Designing a minibinder against ribosomal protein bS16

The target is bS16, a protein of the bacterial small ribosomal subunit.

Target sequence: MATTIRLTRTGAKKQPSYRVVVADSRYPRDGRHIEIIGYYNPTREPVELKINEEKALKWLRQGAQPSDTVKYLLTKAGVMEKFKASAGK

Starting binder, 94 residues: HKSEKRKRVLRRIRNHLKFMKDFLSHYFGEDEGKEVFEEFDELMEELKEGDISSKELRKRFRKIRRMIKEKKPDLIEDVYFEVMEDLIDEFEDQ

The predicted pose of the binder on its target:
Amino acid sequence: MATTIRLTRTGAKKQPSYRVVVADSRYPRDGRHIEIIGYYNPTREPVELKINEEKALKWLRQGAQPSDTVKYLLTKAGVMEKFKASAGK
Amino acid sequence: HKSEKRKRVLRRIRNHLKFMKDFLSHYFGEDEGKEVFEEFDELMEELKEGDISSKELRKRFRKIRRMIKEKKPDLIEDVYFEVMEDLIDEFEDQ
Repeated sequence: MATTIRLTRTGAKKQPSYRVVVADSRYPRDGRHIEIIGYYNPTREPVELKINEEKALKWLRQGAQPSDTVKYLLTKAGVMEKFKASAGK
Repeated sequence: HKSEKRKRVLRRIRNHLKFMKDFLSHYFGEDEGKEVFEEFDELMEELKEGDISSKELRKRFRKIRRMIKEKKPDLIEDVYFEVMEDLIDEFEDQ
């Protein structure tokens, strides 16, 4: 029903690492997910952010709602700019 | 001699605070966020000096979190807090 794009933690304590995932909004953050669309490793230098642009755009166009953090990350990756350009009429 | 490791962890903490501040700048108006961003800037400057204790760092971060939560209670996500807690824990170990 409602889908979100959010971060799911995969790193051990003191080793923060996250997947960017599409999931059902009713499930817990670290529960089941529909699809992985990227990775976010915030303590790397430089910060590691990898987004599969095609998958991200597909889900955004289908109405998936990114969390505020994911929206920011997608903006940094240039995905939100492309989504807004294709969505405007 | 762990001076270099300590400096690296403080740099990572400062970088994460920069990231948080930039994220927040998309959601706060300039006047609305002034106090919060001043707290960010003050903390980041102290981190450059490197004299701060892990206890003081947590205290300052918790103050920043409270200020954010007071203005936009649903904005701050657990991810930002989890990363900072991990970094401060690592700093404490140094």

The target site spans a helical patch (Asp68, Thr69, Tyr72, Leu73, Lys76), strand residues (Leu7, Arg9, Tyr18, Tyr40) and loops around Pro16 and Thr43. All structures and effects on binding here are computed predictions, not measurements. Every mutation is in the binder, and each mutant is compared with the parent, the best design so far.

1. Q: What do D22I and E77S do together? Binder Asp22 hydrogen-bonds to target Tyr72 and forms a salt bridge with Lys76, while loop residue Glu77 hydrogen-bonds to target Ser67, Asp68 and Thr69. A: The mutant comes out behind in the prediction. It has no reliable placement on the target, so its contacts cannot be read, and this test cannot separate the two mutations.

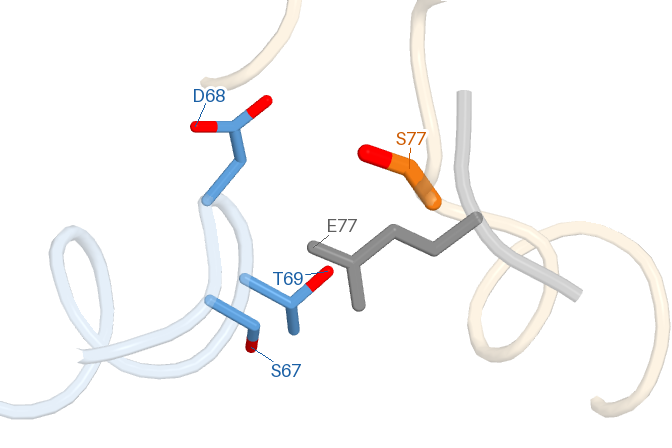
E77S beside target Ser67, Asp68 and Thr69, with the old side chain gray, the new one orange and target residues blue. In every panel, a dashed line is a polar contact in that particular model; a bond that most other predictions lack is treated as absent in the text.

2. Q: What about D22I alone, replacing the helix 1 aspartate that meets target Tyr72 and Lys76? A: This also comes out behind, again with an uncertain binding position. D22I is thus enough for a setback, perhaps because a bulky, branched side chain fits poorly so near Tyr72.

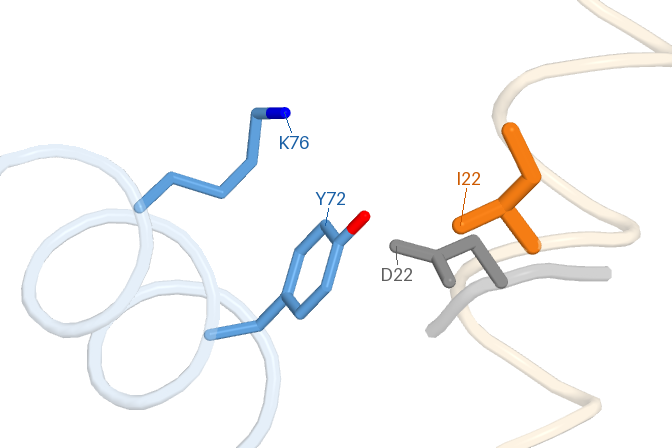
D22I with target Tyr72 and Lys76.

3. Q: How does F61A with D86Y fare? Binder Phe61, in helix 3, has no lasting target contact. Asp86, in helix 4, forms a salt bridge with target Arg9 and touches Lys14 and Pro16. A: The pair comes out ahead in the prediction and becomes the parent. Tyr86 rests against target Pro16 and Thr43, while Ala61 stays off the interface. Some contacts disappear, including binder Glu82's salt bridge to target Arg29. A broad ring may suit these loops better than a carboxylate, though neither mutation is tested alone.

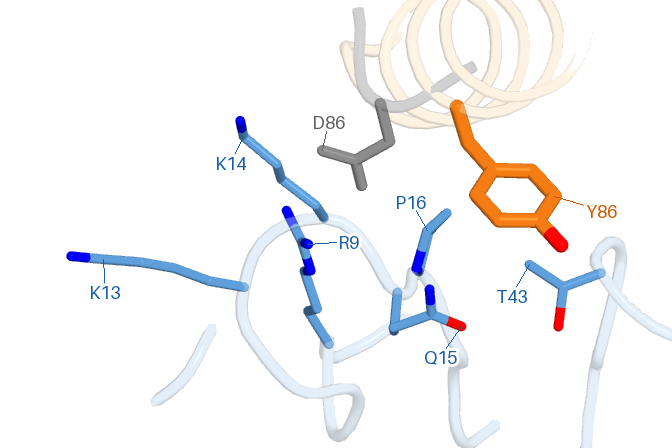
D86Y with target Arg9, Lys14, Pro16 and Thr43.

4. Q: What follows from R8K and V9I in helix 1? Binder Arg8 leans on target Glu45, and Val9 has no regular partner on the target. A: The prediction is about level, so the parent stays. Neither new residue holds a target contact, suggesting that these conservative swaps lie at the margin of the interface.

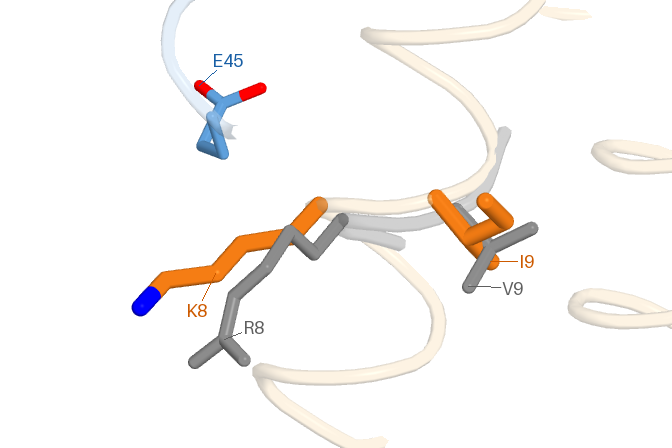
R8K and V9I with target Glu45.

5. Q: And R8K by itself, changing only the arginine that touches target Glu45? A: It too roughly ties with the parent and is set aside. Lys8 keeps the positive charge but loses the contact, which apparently contributes little.

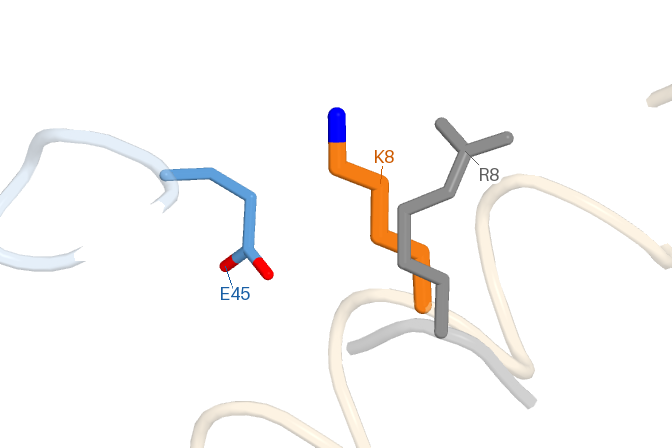
R8K with target Glu45.

6. Q: What happens with F19W and Y27V, both in helix 1? Binder Phe19 lies against target Tyr72 and Leu73, and Tyr27 touches and hydrogen-bonds to target Asp68. A: The mutant falls behind in the prediction. Trp19 keeps Tyr72 but trades Leu73 for Lys76, and Val27 is out of contact. Binder Glu77 and Tyr80 also lose hydrogen bonds to target Ser67 and Thr69, respectively. Valine's missing reach and hydroxyl, tryptophan's bulk, or both could be responsible.

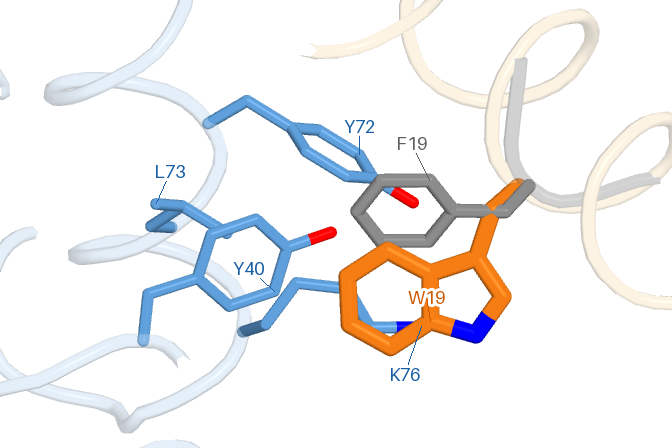
F19W with target Tyr40, Tyr72, Leu73 and Lys76.

7. Q: What does H26F do to the helix 1 histidine that rests on target Tyr72? A: The prediction hardly moves, and the parent is retained. Phe26 touches target Tyr72 and Thr75, and binder Tyr27 gains a hydrogen bond to the target's Asp68 backbone. However, binder Phe23 loses target Asp68, and Glu77 loses its bond to target Ser67. Gains and losses may cancel, with either ring serving here.

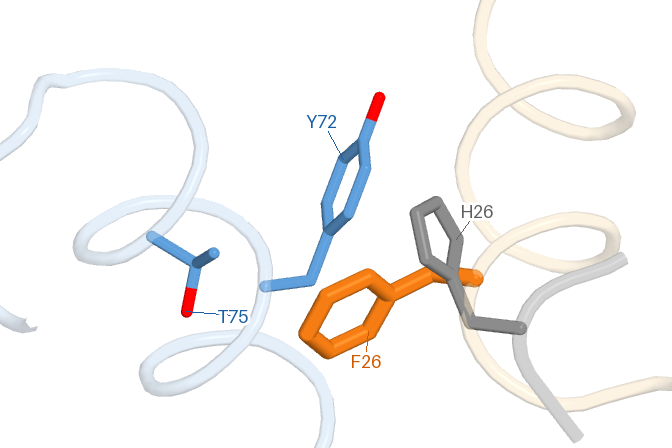
H26F with target Tyr72 and Thr75.

8. Q: What is the effect of D22G, which removes the side chain bonded to target Tyr72 and Lys76? A: It comes out ahead in the prediction and is carried forward. Gly22 only grazes Tyr72, but binder Phe19 now reaches Lys76, and the backbone of binder Phe23 hydrogen-bonds to Tyr72. Glycine usually costs helix stability, yet here it may let helix 1 settle closer. Taken with D22I, this suggests that room matters more than the salt bridge.

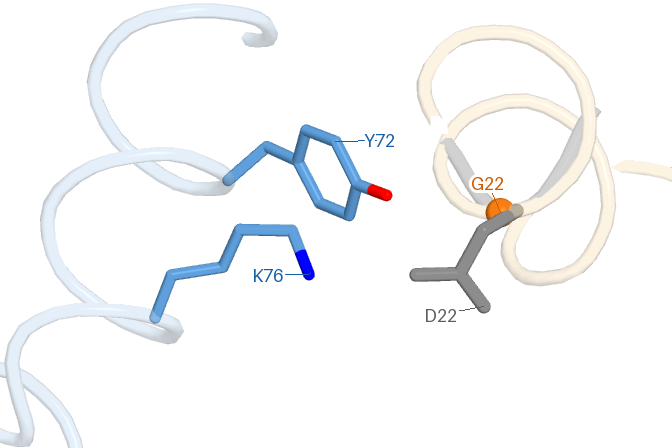
D22G with target Tyr72 and Lys76.

9. Q: How do R8K and V79R fare together? Binder Arg8 touches target Glu45, while Val79, in helix 4, nestles against target Leu7, Tyr18 and Tyr40. A: The mutant lands far behind in the prediction, with no trustworthy docked arrangement. Since R8K was neutral in an earlier parent, V79R is the likelier cause. It puts a long, charged side chain on a largely hydrophobic patch near target Arg9.

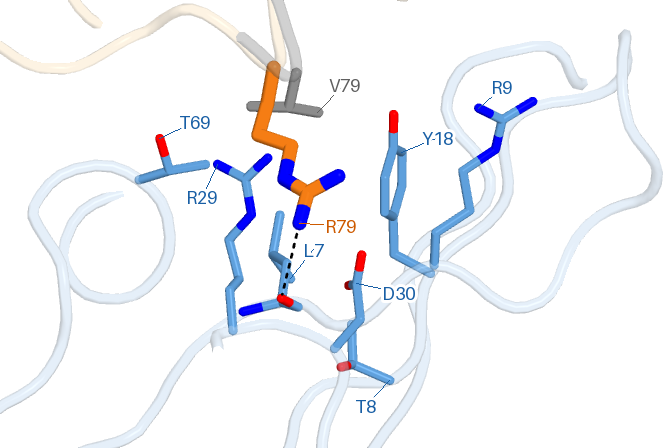
V79R with target Leu7, Arg9, Tyr18 and Arg29.

10. Q: What comes of R12T with Y80T? Binder Arg12, in helix 1, hydrogen-bonds to the target's Thr43 backbone and touches Glu45. Tyr80, in helix 4, lies against target Thr69 and hydrogen-bonds to it. A: The prediction puts this pair far behind. Thr12 only brushes target Pro42, Thr43 and Glu45, and Thr80 loses contact. Despite small gains elsewhere, the backbone bonds from binder Phe19 and Phe23 to target Tyr72 vanish. Threonine is probably too short at one or both positions.

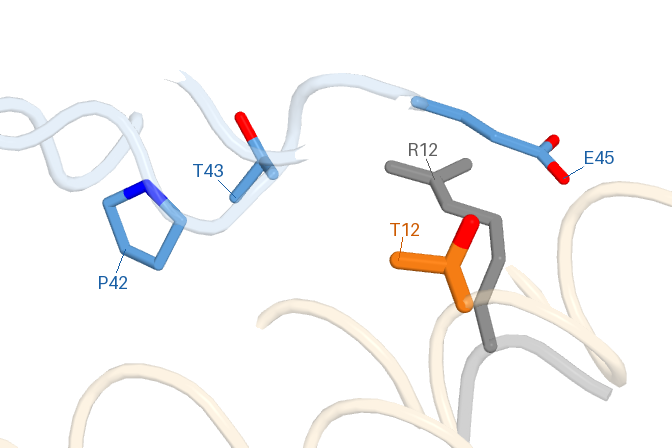
R12T with target Pro42, Thr43 and Glu45.

11. Q: What about R8W and F23W in helix 1? Binder Arg8 meets target Glu45, while Phe23 touches target Asp68 and Tyr72 and bonds to the latter through its backbone. A: This mutant comes out far behind. Trp8 still touches Glu45, and Trp23 keeps Tyr72 but loses Asp68. Binder Arg12, Phe19 and Tyr80 also shed contacts, including Tyr80's hydrogen bond to target Thr69. The larger ring at 23 may disturb the fit, though R8W could contribute.

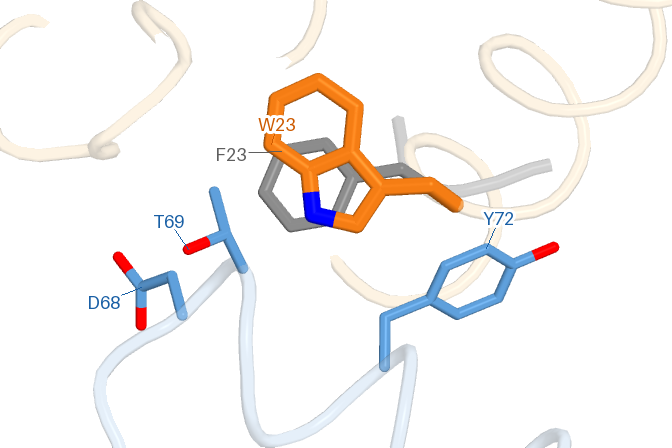
F23W with target Asp68, Thr69 and Tyr72.

12. Q: What do F23H and Y86L do? Binder Phe23 sits against target Asp68 and Tyr72, and Tyr86 against target Pro16 and Thr43. A: They leave the mutant far behind in the prediction, and its position on the target is unresolved. Histidine is more polar than phenylalanine, and leucine lacks tyrosine's flat face, so either might loosen the packing.

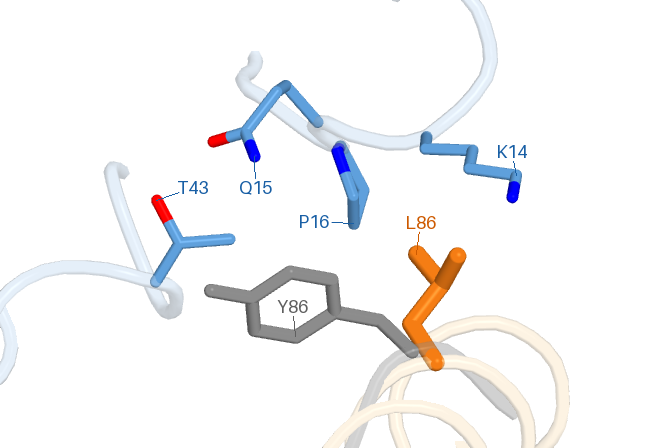
Y86L, laid onto the parent's pose, with target Lys14, Gln15, Pro16 and Thr43.

13. Q: How does E77T with Y80N turn out? Binder Glu77 and Tyr80 both hydrogen-bond to target Thr69, and the tyrosine also rests against it. A: The pair comes out far behind, without a dependable model of the complex. Loss of the ring at 80 is a plausible cause, since the mutant carrying Y80T also trailed badly, but neither substitution is isolated.

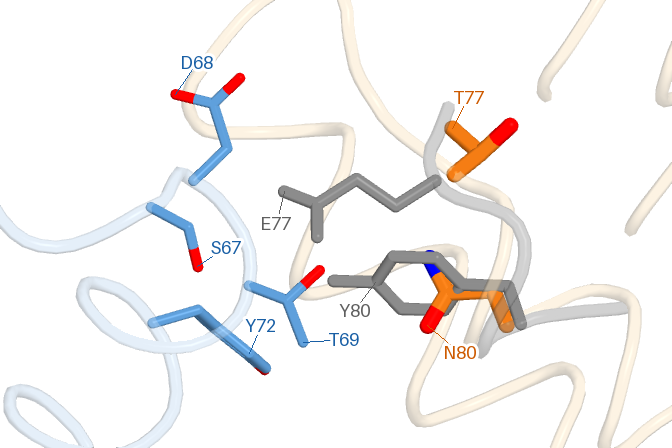
E77T and Y80N with target Ser67, Asp68, Thr69 and Tyr72.

14. Q: What results from K2R and E77I? Binder Lys2, early in helix 1, makes no persistent target contact, and Glu77 hydrogen-bonds to target Thr69. A: The mutant comes out ahead in the prediction and takes over as parent. Neither new residue keeps a target contact, so the contacts do not explain the gain. Removing a negative charge near target Asp68 might help, but earlier mutants that did so trailed, each with a second mutation, and K2R may play a part.

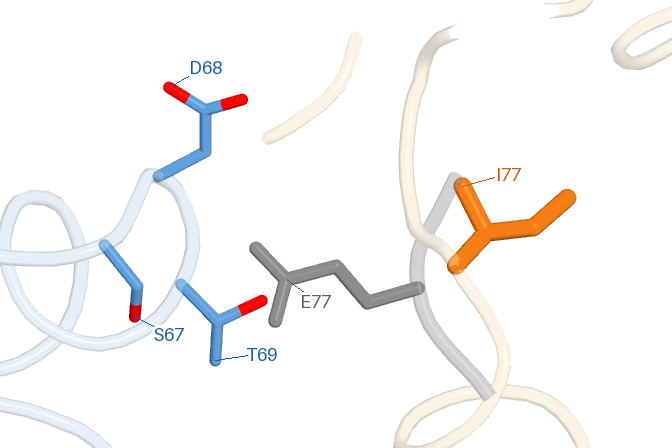
E77I with target Ser67, Asp68 and Thr69.

15. Q: What does V83F do to the helix 4 valine lying against target Pro16 and Pro42? A: In the prediction, it slips behind the parent. Phe83 keeps Pro42 but exchanges Pro16 for Thr43. Binder Leu75 gains contact with target Asp68, while Phe19 loses target Leu73. The ring may be too large for valine's place, nudging the binder out of position.

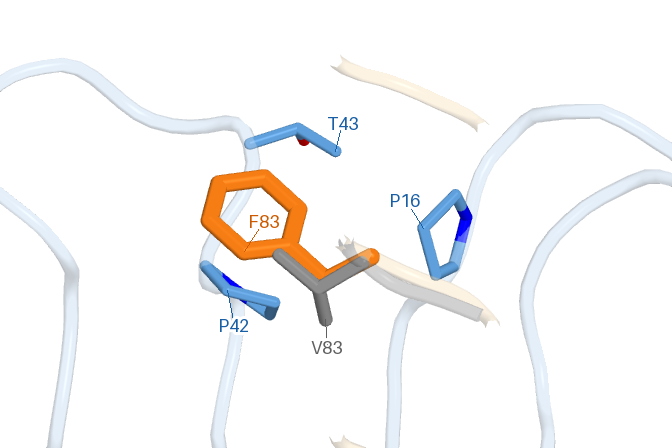
V83F with target Pro16, Pro42 and Thr43.

16. Q: How do R12L and H26F fare together? Binder Arg12 bonds to the target's Thr43 backbone and touches Glu45, and His26 lies on target Tyr72. A: The mutant comes out far behind. Leu12 keeps only Glu45, while Phe26 touches target Lys71, Tyr72 and Thr75. Binder Arg11 gains a salt bridge with Glu45, but Phe19 and Tyr80 lose their bonds to target Tyr72 and Thr69. H26F was neutral in an earlier parent, which points to R12L, as leucine's side chain cannot donate a hydrogen bond.

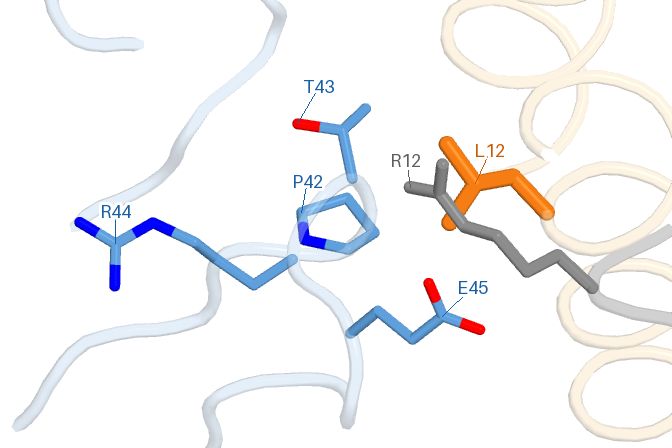
R12L with target Pro42, Thr43, Arg44 and Glu45.

The best design overall is mutant 14, carrying K2R, D22G, F61A, E77I and D86Y. It comes out far ahead of the start in the prediction, with a confidently modelled interface.

Final sequence: HRSEKRKRVLRRIRNHLKFMKGFLSHYFGEDEGKEVFEEFDELMEELKEGDISSKELRKRARKIRRMIKEKKPDLIIDVYFEVMEYLIDEFEDQ

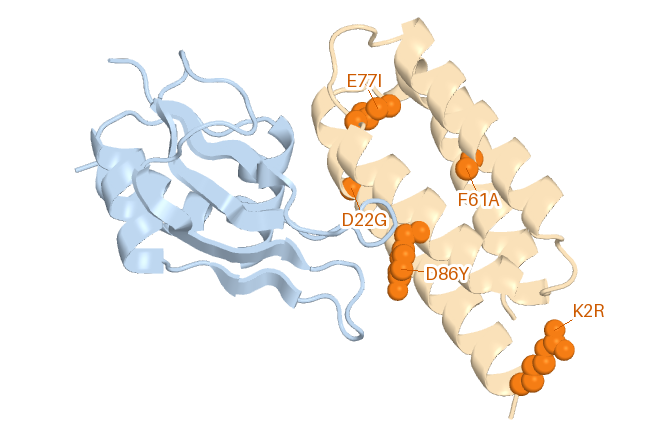
The final complex, with the target pale blue, the binder pale orange and side chains that differ from the start as orange spheres.

So what does this target want? On binder helix 1, the predictions favor phenylalanines at 19 and 23 against target Tyr72, with glycine at 22 leaving room. Either histidine or phenylalanine serves at 26. They also favor Tyr27 reaching target Asp68, and Arg12 bonding to the target's Thr43 backbone.

On helix 4, they favor compact valines at 79, against target Leu7 and Tyr18, and at 83, against target Pro16 and Pro42. Tyrosines suit 80, beside target Thr69, and 86, over target Pro16 and Thr43. Binder Glu82 adds polar links to target Arg9 and Tyr18, though it was never varied.

The predictions argue against isoleucine at 22 and phenylalanine at 83. Less firmly, because these mutations came in pairs, they disfavor positive charge at 79, tryptophan at 19 or 23, histidine at 23, and shorter side chains at 12, 27, 80 or 86.